User: The target is a bacterial carrier domain-containing protein.

Target sequence: MNDLRQKITVQFHETLDATDSKLLVDELKDDTVLLDSGLDSLGFAILVARLEEELEFDPFVEMEDAVYPVTFGDFIAIYERREAQE

Starting antibody Fv: VH: EVQLVESGGGLVKPGGSLRLSCAASGFTVSDRFMNWVRQAPGKGLEWVGRIISKLFGSPTDYAAPVKGRFTISRDDSKNTLYLQMNSLKSEDTAVYYCTTGGLSARAAFAFDYWGQGTLVTVSS VL: QSVLTQPPSVSGAPGQRVTISCTGSSSNIGGYPFVYWYQQLPGTAPKLIIYGNNKRPSGVPDRFSASKSGPSASLAITGLQAEDEADYYCQSLDLSGNYENVFGTGTKVTVL

Co-folded model of the target and the binder:
Amino acid sequence: MNDLRQKITVQFHETLDATDSKLLVDELKDDTVLLDSGLDSLGFAILVARLEEELEFDPFVEMEDAVYPVTFGDFIAIYERREAQE
Amino acid sequence: EVQLVESGGGLVKPGGSLRLSCAASGFTVSDRFMNWVRQAPGKGLEWVGRIISKLFGSPTDYAAPVKGRFTISRDDSKNTLYLQMNSLKSEDTAVYYCTTGGLSARAAFAFDYWGQGTLVTVSS
Amino acid sequence: QSVLTQPPSVSGAPGQRVTISCTGSSSNIGGYPFVYWYQQLPGTAPKLIIYGNNKRPSGVPDRFSASKSGPSASLAITGLQAEDEADYYCQSLDLSGNYENVFGTGTKVTVL
């Protein structure tokens, strides 16, 4: 659980590989804009699906608002807030 | 209550065109992945294509046998999904179903709700 | 065109357990985390009975269960009943190329 960020980061790269996509920045950082990262909208849906299988929760379906994360840091924070509620 | 009602099927000659409609109620079509799935008489299910949510610019994807001939579109003001079929072939003969994905990532690529289907027959 | 392989038919007596295999590849079942299952009663539209490997939509009895291992998945029906006689399809997403949805070849379940 201290490695939630690492699990998300690893899965992000694995999802890029599985979808034959490439990271479009030198390094995935918290301020990386997701739509500029190389992960398209379908890739994002696949990433969340892969994370749900690994983590056994989907924080997006639990949210009342349809909030699309802008940056990688925003994305991670959604998962960190959900884990903290346990 | 989610409902999907397909219409526009019928008999058409090879090379012809046809437009199918799917009227949706109980949800907003632009918020979900929407799909067309077909089933030839006595055969299995075959995915035709999708349009994804408006948030991502509504991109479309198609199965290889129909790519370049079929076009999926959506009219948000009528909450309606369309399938424009051009250059029809006999192998396009099938019941065409309109389907929606679920809201969660686990269900987004599922076919959660189905219409009753509309029959398209391509025959000389 | 990618397709998932299922046995053409399986059968069982009322009360028995039947299983339906669904075999894909590393680019679909092996790469995408979820397999979905559909029941199609004669003359009707398909109905989602399993989503996300082992989840059941509301109203689907718990005698339907499913699992996934590597590039393969399995649907089990326990306590087989006459109304379970139908065609069953698995479905996955193929991550190669254009993210095509792929269905299994279909399995007819016959209740003896």
């Amino acid at each position: 659980m201290n490695d939630l960020r690492q699990k998300i980061t690893v899965q992000f790269h694995e999802t890029l590989d599985a979808t034959d996509s490439k990271l479009l920045v030198d390094e995935l950082k918290d301020d990386t804009v997701l739509l500029d990262s190389g992960l398209d909208s379908l890739g994002f849906a696949i990433l969340v699906a892969r994370l749900e299988e690994e983590l056994e929760f989907d924080p997006f379906v639990e949210m009342e608002d349809a909030v699309y994360p802008v940056t990688f840091g925003d994305f991670i924070a959604i998962y960190e807030r959900r884990e903290a509620q346990e | 209550e989610v409902q999907l009602v397909e219409s526009g099927g019928g008999l058409v000659k090879p090379g012809g065109s046809l437009r199918l409609s799917c009227a949706a109620s109980g949800f907003t079509v632009s918020d979900r992945f929407m799909n067309w799935v077909r089933q030839a008489p006595g055969k299995g299910l075959e995915w035709v294509g999708r349009i994804i949510s408006k948030l991502f610019g509504s991109p479309t994807d198609y199965a290889a046998p129909v790519k370049g001939r079929f076009t999926i579109s959506r009219d948000d003001s009528k909450n309606t999904l369309y399938l424009q079929m051009n250059s029809l072939k006999s192998e396009d003969t099938a019941v065409y179903y309109c389907t929606t994905g679920g809201l969660s990532a686990r269900a987004a690529f599922a076919f959660d709700y189905w219409g009753q289907g509309t029959l398209v027959t391509v025959s000389s | 065109q990618s397709v998932l392989t299922q046995p053409p038919s399986v059968s069982g007596a009322p009360g028995q357990r039947v299983t339906i295999s669904c075999t894909g590849s590393s680019s679909n079942i092996g790469g995408y985390p979820f397999v979905y299952w559909y029941q199609q009663l004669p003359g009707t539209a398909p109905k989602l009975i399993i989503y996300g490997n082992n989840k059941r939509p509301s109203g689907v009895p718990d005698r339907f269960s499913a699992s996934k291992s590597g590039p393969s998945a399995s649907l089990a029906i326990t306590g087989l009943q006459a109304e379970d006689e139908a065609d069953y399809y698995c479905q996955s997403l193929d991550l190669s190329g254009n993210y095509e949805n792929v269905f299994g070849t279909g399995t007819k379940v016959t209740v003896l």

Expert: All structures and outcomes here are model predictions, not experimental results.

User: The first trial is H:F109L, numbering sequentially along the binder's heavy (H:) and light (L:) chains. Does it improve, impair or maintain binding?

Expert: It likely impairs binding. H:Phe109 in CDR-H3 lies against target Leu42, Ala45 and Ile46, while leucine reaches only Leu42. L:Tyr32 picks up target Ile46, but the broad aromatic ring seems to cover this nonpolar patch better. The starting design remains the current lead.

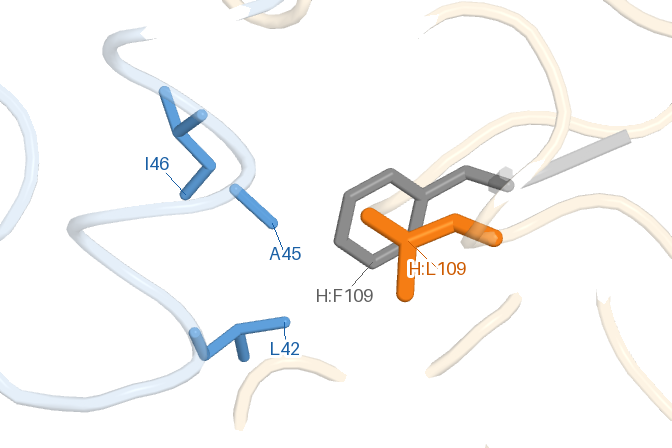
H:F109L beside target Leu42, Ala45 and Ile46, with the old side chain gray, the new one orange and target residues blue. Only one of the repeated predictions is pictured each time, with dashes for its possible hydrogen bonds; the text follows the consensus of the predictions, so the two can differ.

User: Would H:I52R compromise the binder's hold on the target?

Expert: Unlikely; the predicted hold stays about the same. H:Ile52 in CDR-H2 only grazes target Leu42. Arginine forms a hydrogen bond to target Ser41, but the binder also sits differently, and the new arrangement brings no net gain. The current lead stays.

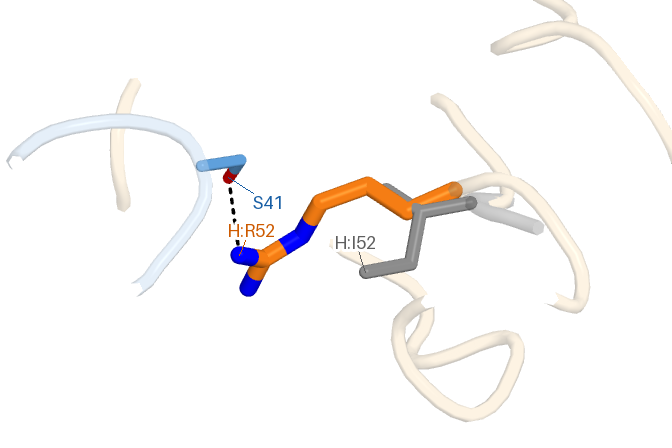
H:I52R near target Ser41, with the old binder overlaid on the new pose.

User: How do H:F109D and L:F34D together alter recognition of the target?

Expert: Predicted recognition worsens, so neither is kept. In the current lead, H:Phe109 covers target Leu42, Ala45 and Ile46, and L:Phe34 in CDR-L1 rests on target Ala49 and Glu53. The variant cannot be placed reliably, so its contacts are unknown. Aspartates plausibly suit neither a nonpolar patch nor an acidic neighbour, but this trial cannot separate their effects.

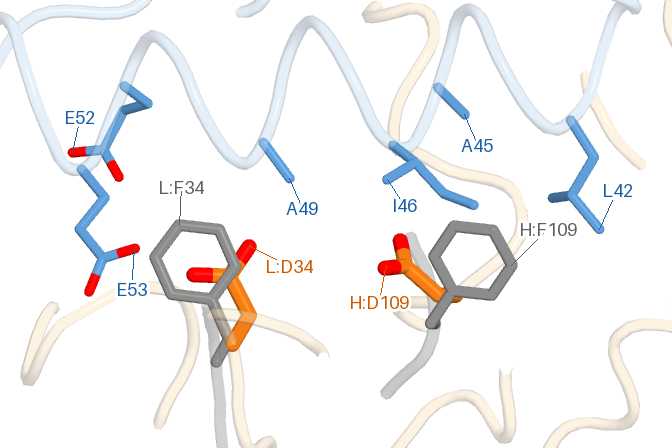
H:F109D and L:F34D with target Leu42, Ala45, Ile46, Ala49, Glu52 and Glu53.

User: Describe how the variant with H:R106N and L:Y99S binds compared with the current lead.

Expert: It is predicted to bind about as well, and the current lead stays. H:Arg106 in CDR-H3 has a salt bridge, packing and a backbone hydrogen bond with target Glu52; asparagine keeps only the backbone bond. L:Tyr99 in CDR-L3 touches target Thr19, Leu42 and Ile46; serine keeps only Leu42. H:Phe56 also leaves target Tyr68, and L:Pro33 leaves target Ala49. The contacts do not explain why these losses are tolerated.

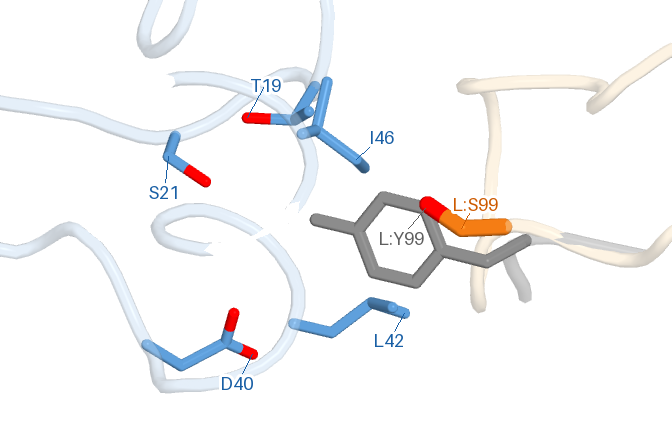
L:Y99S with target Thr19, Ser21, Asp40, Leu42 and Ile46.

User: How do L:F34N and L:Y99N together change affinity?

Expert: They are predicted to lower it, so both are dropped. L:Asn34 just brushes target Ala49, where phenylalanine covers Ala49 and Glu53. L:Asn99 keeps target Leu42 but loses Thr19 and Ile46. The binder shifts, and H:Ala105 moves from target Val48 and Ala49 to Phe44 and Ala45, losing its backbone hydrogen bond to Asp58. Removing both rings may leave the light chain poorly seated, though neither substitution can be blamed alone.

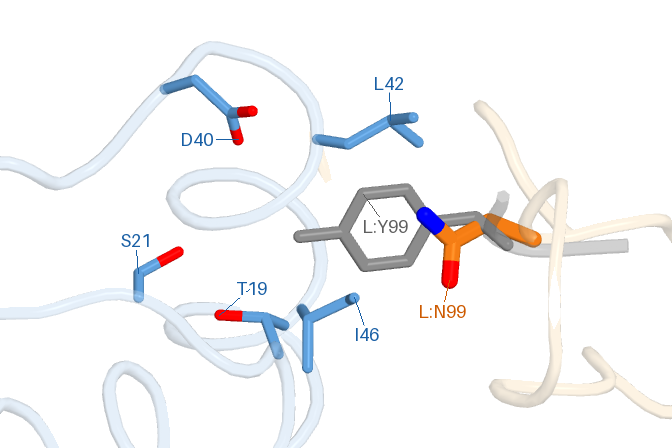
L:Y99N with target Thr19, Ser21, Asp40, Leu42 and Ile46.

User: Estimate whether L:S96G improves, impairs or maintains binding.

Expert: It likely maintains binding. L:Ser96 in CDR-L3 only skims target Asp20, and glycine makes no lasting contact, so this side chain appears to contribute little. The current lead is unchanged.

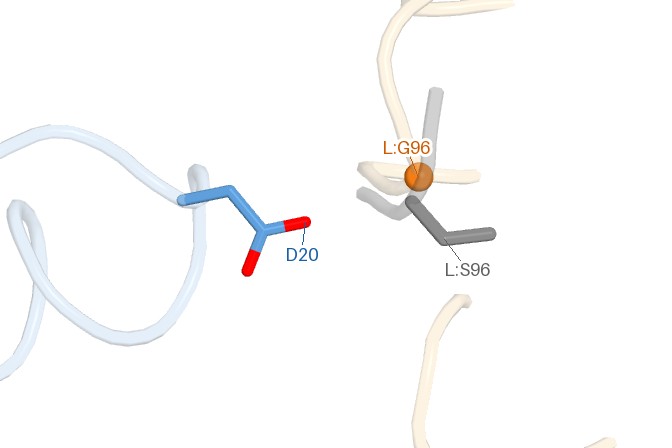
L:S96G near target Asp20.

User: Would L:F34E compromise the hold?

Expert: Unlikely; the modelled hold is about the same, and the current lead stays. Glutamate gives up the ring's contacts with target Ala49 and Glu53. Meanwhile, H:Arg106 loses its salt bridge to target Glu52 but leans on Glu53, and L:Tyr32 reaches target Ile46, which may compensate. This tolerance hints that H:F109D is the costlier of the earlier aspartate substitutions, without proving it.

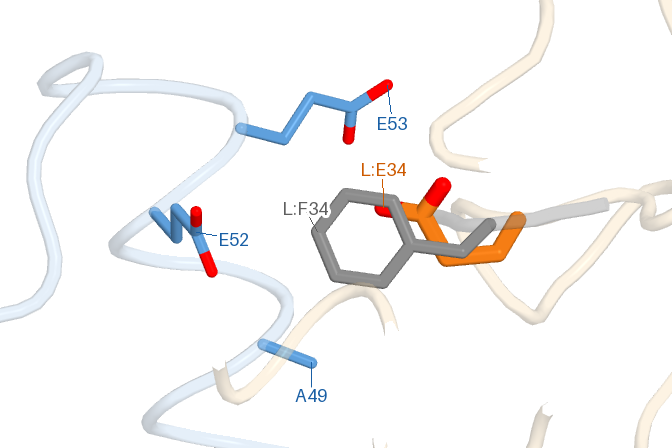
L:F34E with target Ala49, Glu52 and Glu53.

User: How does H:R106N alone alter recognition?

Expert: Predicted recognition is essentially unchanged. Asparagine loses the salt bridge to target Glu52 but retains the packing and backbone hydrogen bond. H:Ser104 gains contact with target Asp58, while L:Pro33 loses target Ala49. The salt bridge therefore looks dispensable. The current lead stays.

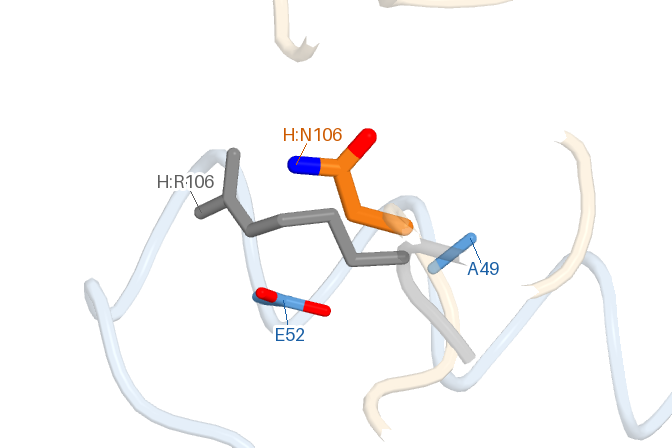
H:R106N with target Ala49 and Glu52.

User: Describe how the H:R106E variant binds compared with the current lead.

Expert: It is predicted to bind more tightly and becomes the current lead. Glutamate keeps the packing and backbone hydrogen bond with target Glu52, but replaces the salt bridge with two negative charges close together. That would ordinarily be unfavorable, so the contacts do not explain the gain. The backbone bond persists with arginine, asparagine and glutamate alike.

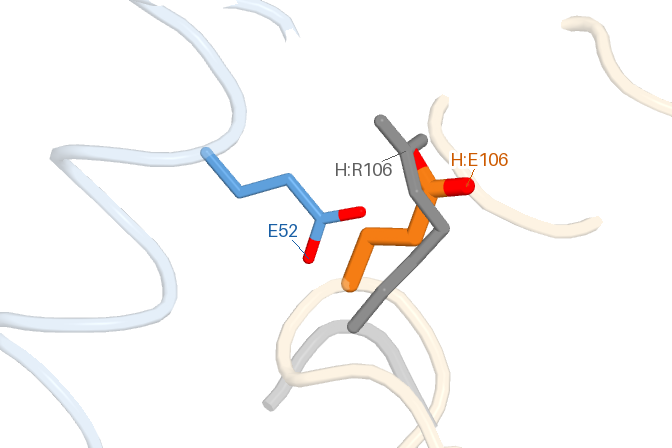
H:R106E beside target Glu52.

User: How does H:A105G change affinity?

Expert: It raises predicted affinity greatly and joins H:R106E in the current lead. H:Ala105 in CDR-H3 sits against target Val48 and Ala49, with backbone hydrogen bonds to Glu52 and Asp58. Glycine keeps only the Asp58 bond, and H:Phe109 loses target Ile46. In exchange, H:Phe56 reaches target Val48, H:Leu103 meets target Val61, and H:Ser104 hydrogen-bonds to target Asp58. Removing the methyl group and freeing the backbone may let the heavy-chain loops settle closer.

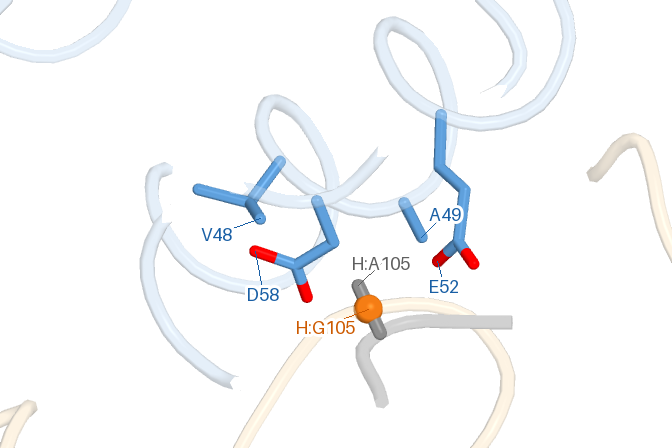
H:A105G with target Val48, Ala49, Glu52 and Asp58.

User: Estimate whether H:I52A with L:G31S improves, impairs or maintains binding.

Expert: The pair likely improves binding, and both enter the current lead. H:Ile52 now rests on target Leu42, a contact alanine gives up. L:Ser31 in CDR-L1 preserves glycine's backbone hydrogen bond to target Arg50. The new contacts arise at L:Tyr99, which packs against and hydrogen-bonds to target Asp40. The benefit may thus be indirect, and cannot be assigned to either substitution alone.

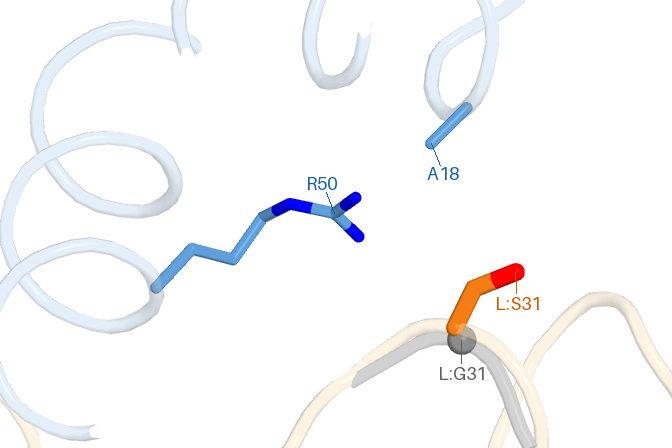
L:G31S with target Ala18 and Arg50.

User: Would H:G105N compromise the hold?

Expert: Yes, the predicted hold is far weaker, so glycine stays. Where glycine offers only a backbone bond to target Asp58, asparagine hydrogen-bonds to Asp58 and presses on Val48. Some contacts appear elsewhere, including H:Phe109 with target Ile46, but H:Leu55 in CDR-H2 comes away from target Phe60, Ala66 and Val67. A side chain here may act as a wedge, which also fits glycine's advantage over alanine.

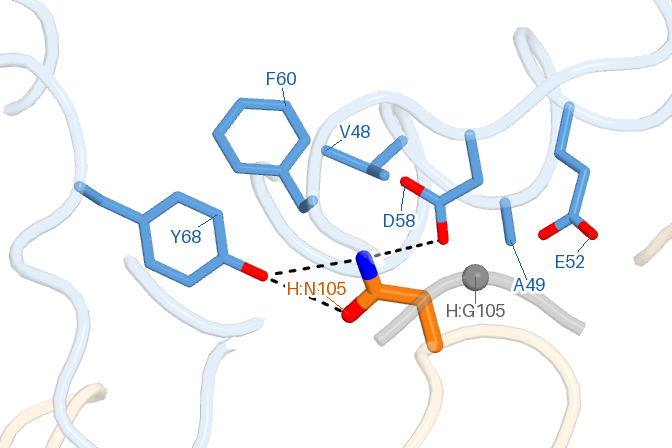
H:G105N with target Val48, Ala49, Glu52, Asp58, Phe60 and Tyr68.

User: How does L:Y32W alter recognition?

Expert: Recognition is expected to stay about the same. L:Tyr32 in CDR-L1 touches target Ala49, and the larger tryptophan spans both Ala49 and Ile46. There seems to be room for it, but the extra contact brings no clear benefit. The current lead keeps tyrosine.

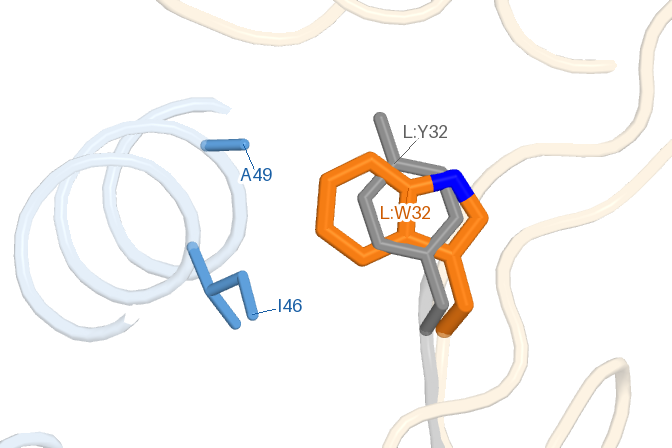
L:Y32W with target Ile46 and Ala49.

User: Describe how the H:R50L variant binds compared with the current lead.

Expert: Its predicted binding is much the same, so it is not carried forward. H:Arg50 in CDR-H2 lies against target Leu42, which the shorter leucine hardly reaches. H:Phe109 also loses that residue, while H:Pro59 and H:Asp61 gain it. Several binder residues seem able to share the job of covering target Leu42.

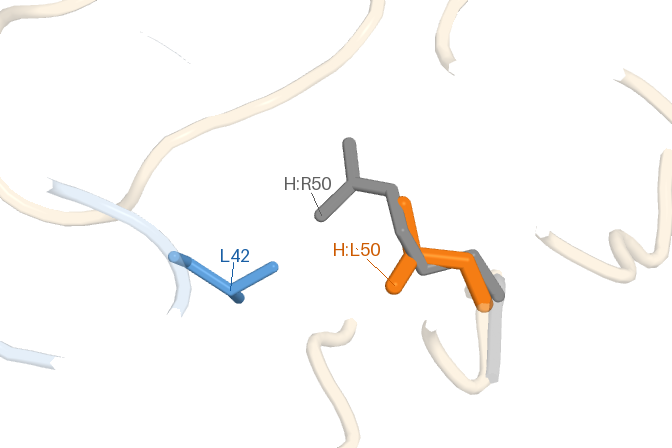
H:R50L beside target Leu42.

User: How do H:F109A and L:P33E together change affinity?

Expert: They are predicted to lower it, and the current lead stays. H:Ala109 loses the ring's contacts with target Leu42 and Ala45. In CDR-L1, L:Glu33 trades proline's packing against target Arg50 and Glu53 for a salt bridge to that arginine. L:Tyr32 also leaves target Ala49, and L:Leu95 leaves target Ile46. Lost packing plausibly outweighs the new charge pair, consistent with H:F109L, although this trial isolates neither substitution.

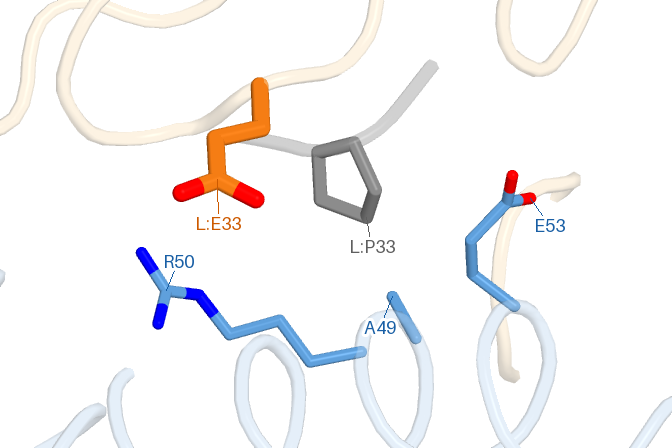
L:P33E with target Ala49, Arg50 and Glu53.

User: Which design is best overall?

Expert: The one carrying H:I52A, H:A105G, H:R106E and L:G31S. It is predicted to bind far better than the start, and its interface is modelled with confidence.

Final sequence: VH: EVQLVESGGGLVKPGGSLRLSCAASGFTVSDRFMNWVRQAPGKGLEWVGRIASKLFGSPTDYAAPVKGRFTISRDDSKNTLYLQMNSLKSEDTAVYYCTTGGLSGEAAFAFDYWGQGTLVTVSS VL: QSVLTQPPSVSGAPGQRVTISCTGSSSNIGSYPFVYWYQQLPGTAPKLIIYGNNKRPSGVPDRFSASKSGPSASLAITGLQAEDEADYYCQSLDLSGNYENVFGTGTKVTVL

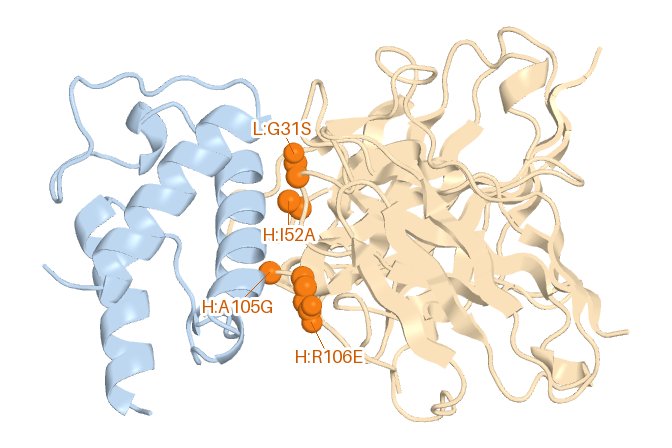
The whole final complex, with the target pale blue, the binder pale orange and side chains that differ from the start as orange spheres.

User: What does this target want from a binder?

Expert: The predictions favor broad aromatic and aliphatic cover of its nonpolar surface. H:Phe109 covers target Leu42 and Ala45, and H:Phe56 covers target Phe44, Ala45, Val48 and Tyr68. H:Leu55 meets target Phe60, Ala66 and Val67, H:Leu103 meets target Val61, and L:Leu93 and L:Leu95 meet target Ile46. Of these, only H:Phe109 is varied, and every variant lacking it fares worse.

They most strongly favor glycine at H:105, where the loop hydrogen-bonds to target Asp58. Backbone bonds also link H:106 to target Glu52 and L:31 to target Arg50. Glutamate is the best residue tried at H:106, for unclear reasons. H:Ala52 and L:Ser31 are favored as a pair, with L:Tyr99 then bonding to target Asp40.

The predictions argue against adding a side chain at H:105, shrinking H:Phe109, or replacing both L:Phe34 and L:Tyr99 with asparagine, although each of those two rings can be lost in other variants. On this surface, they appear to reward close fit more than salt bridges.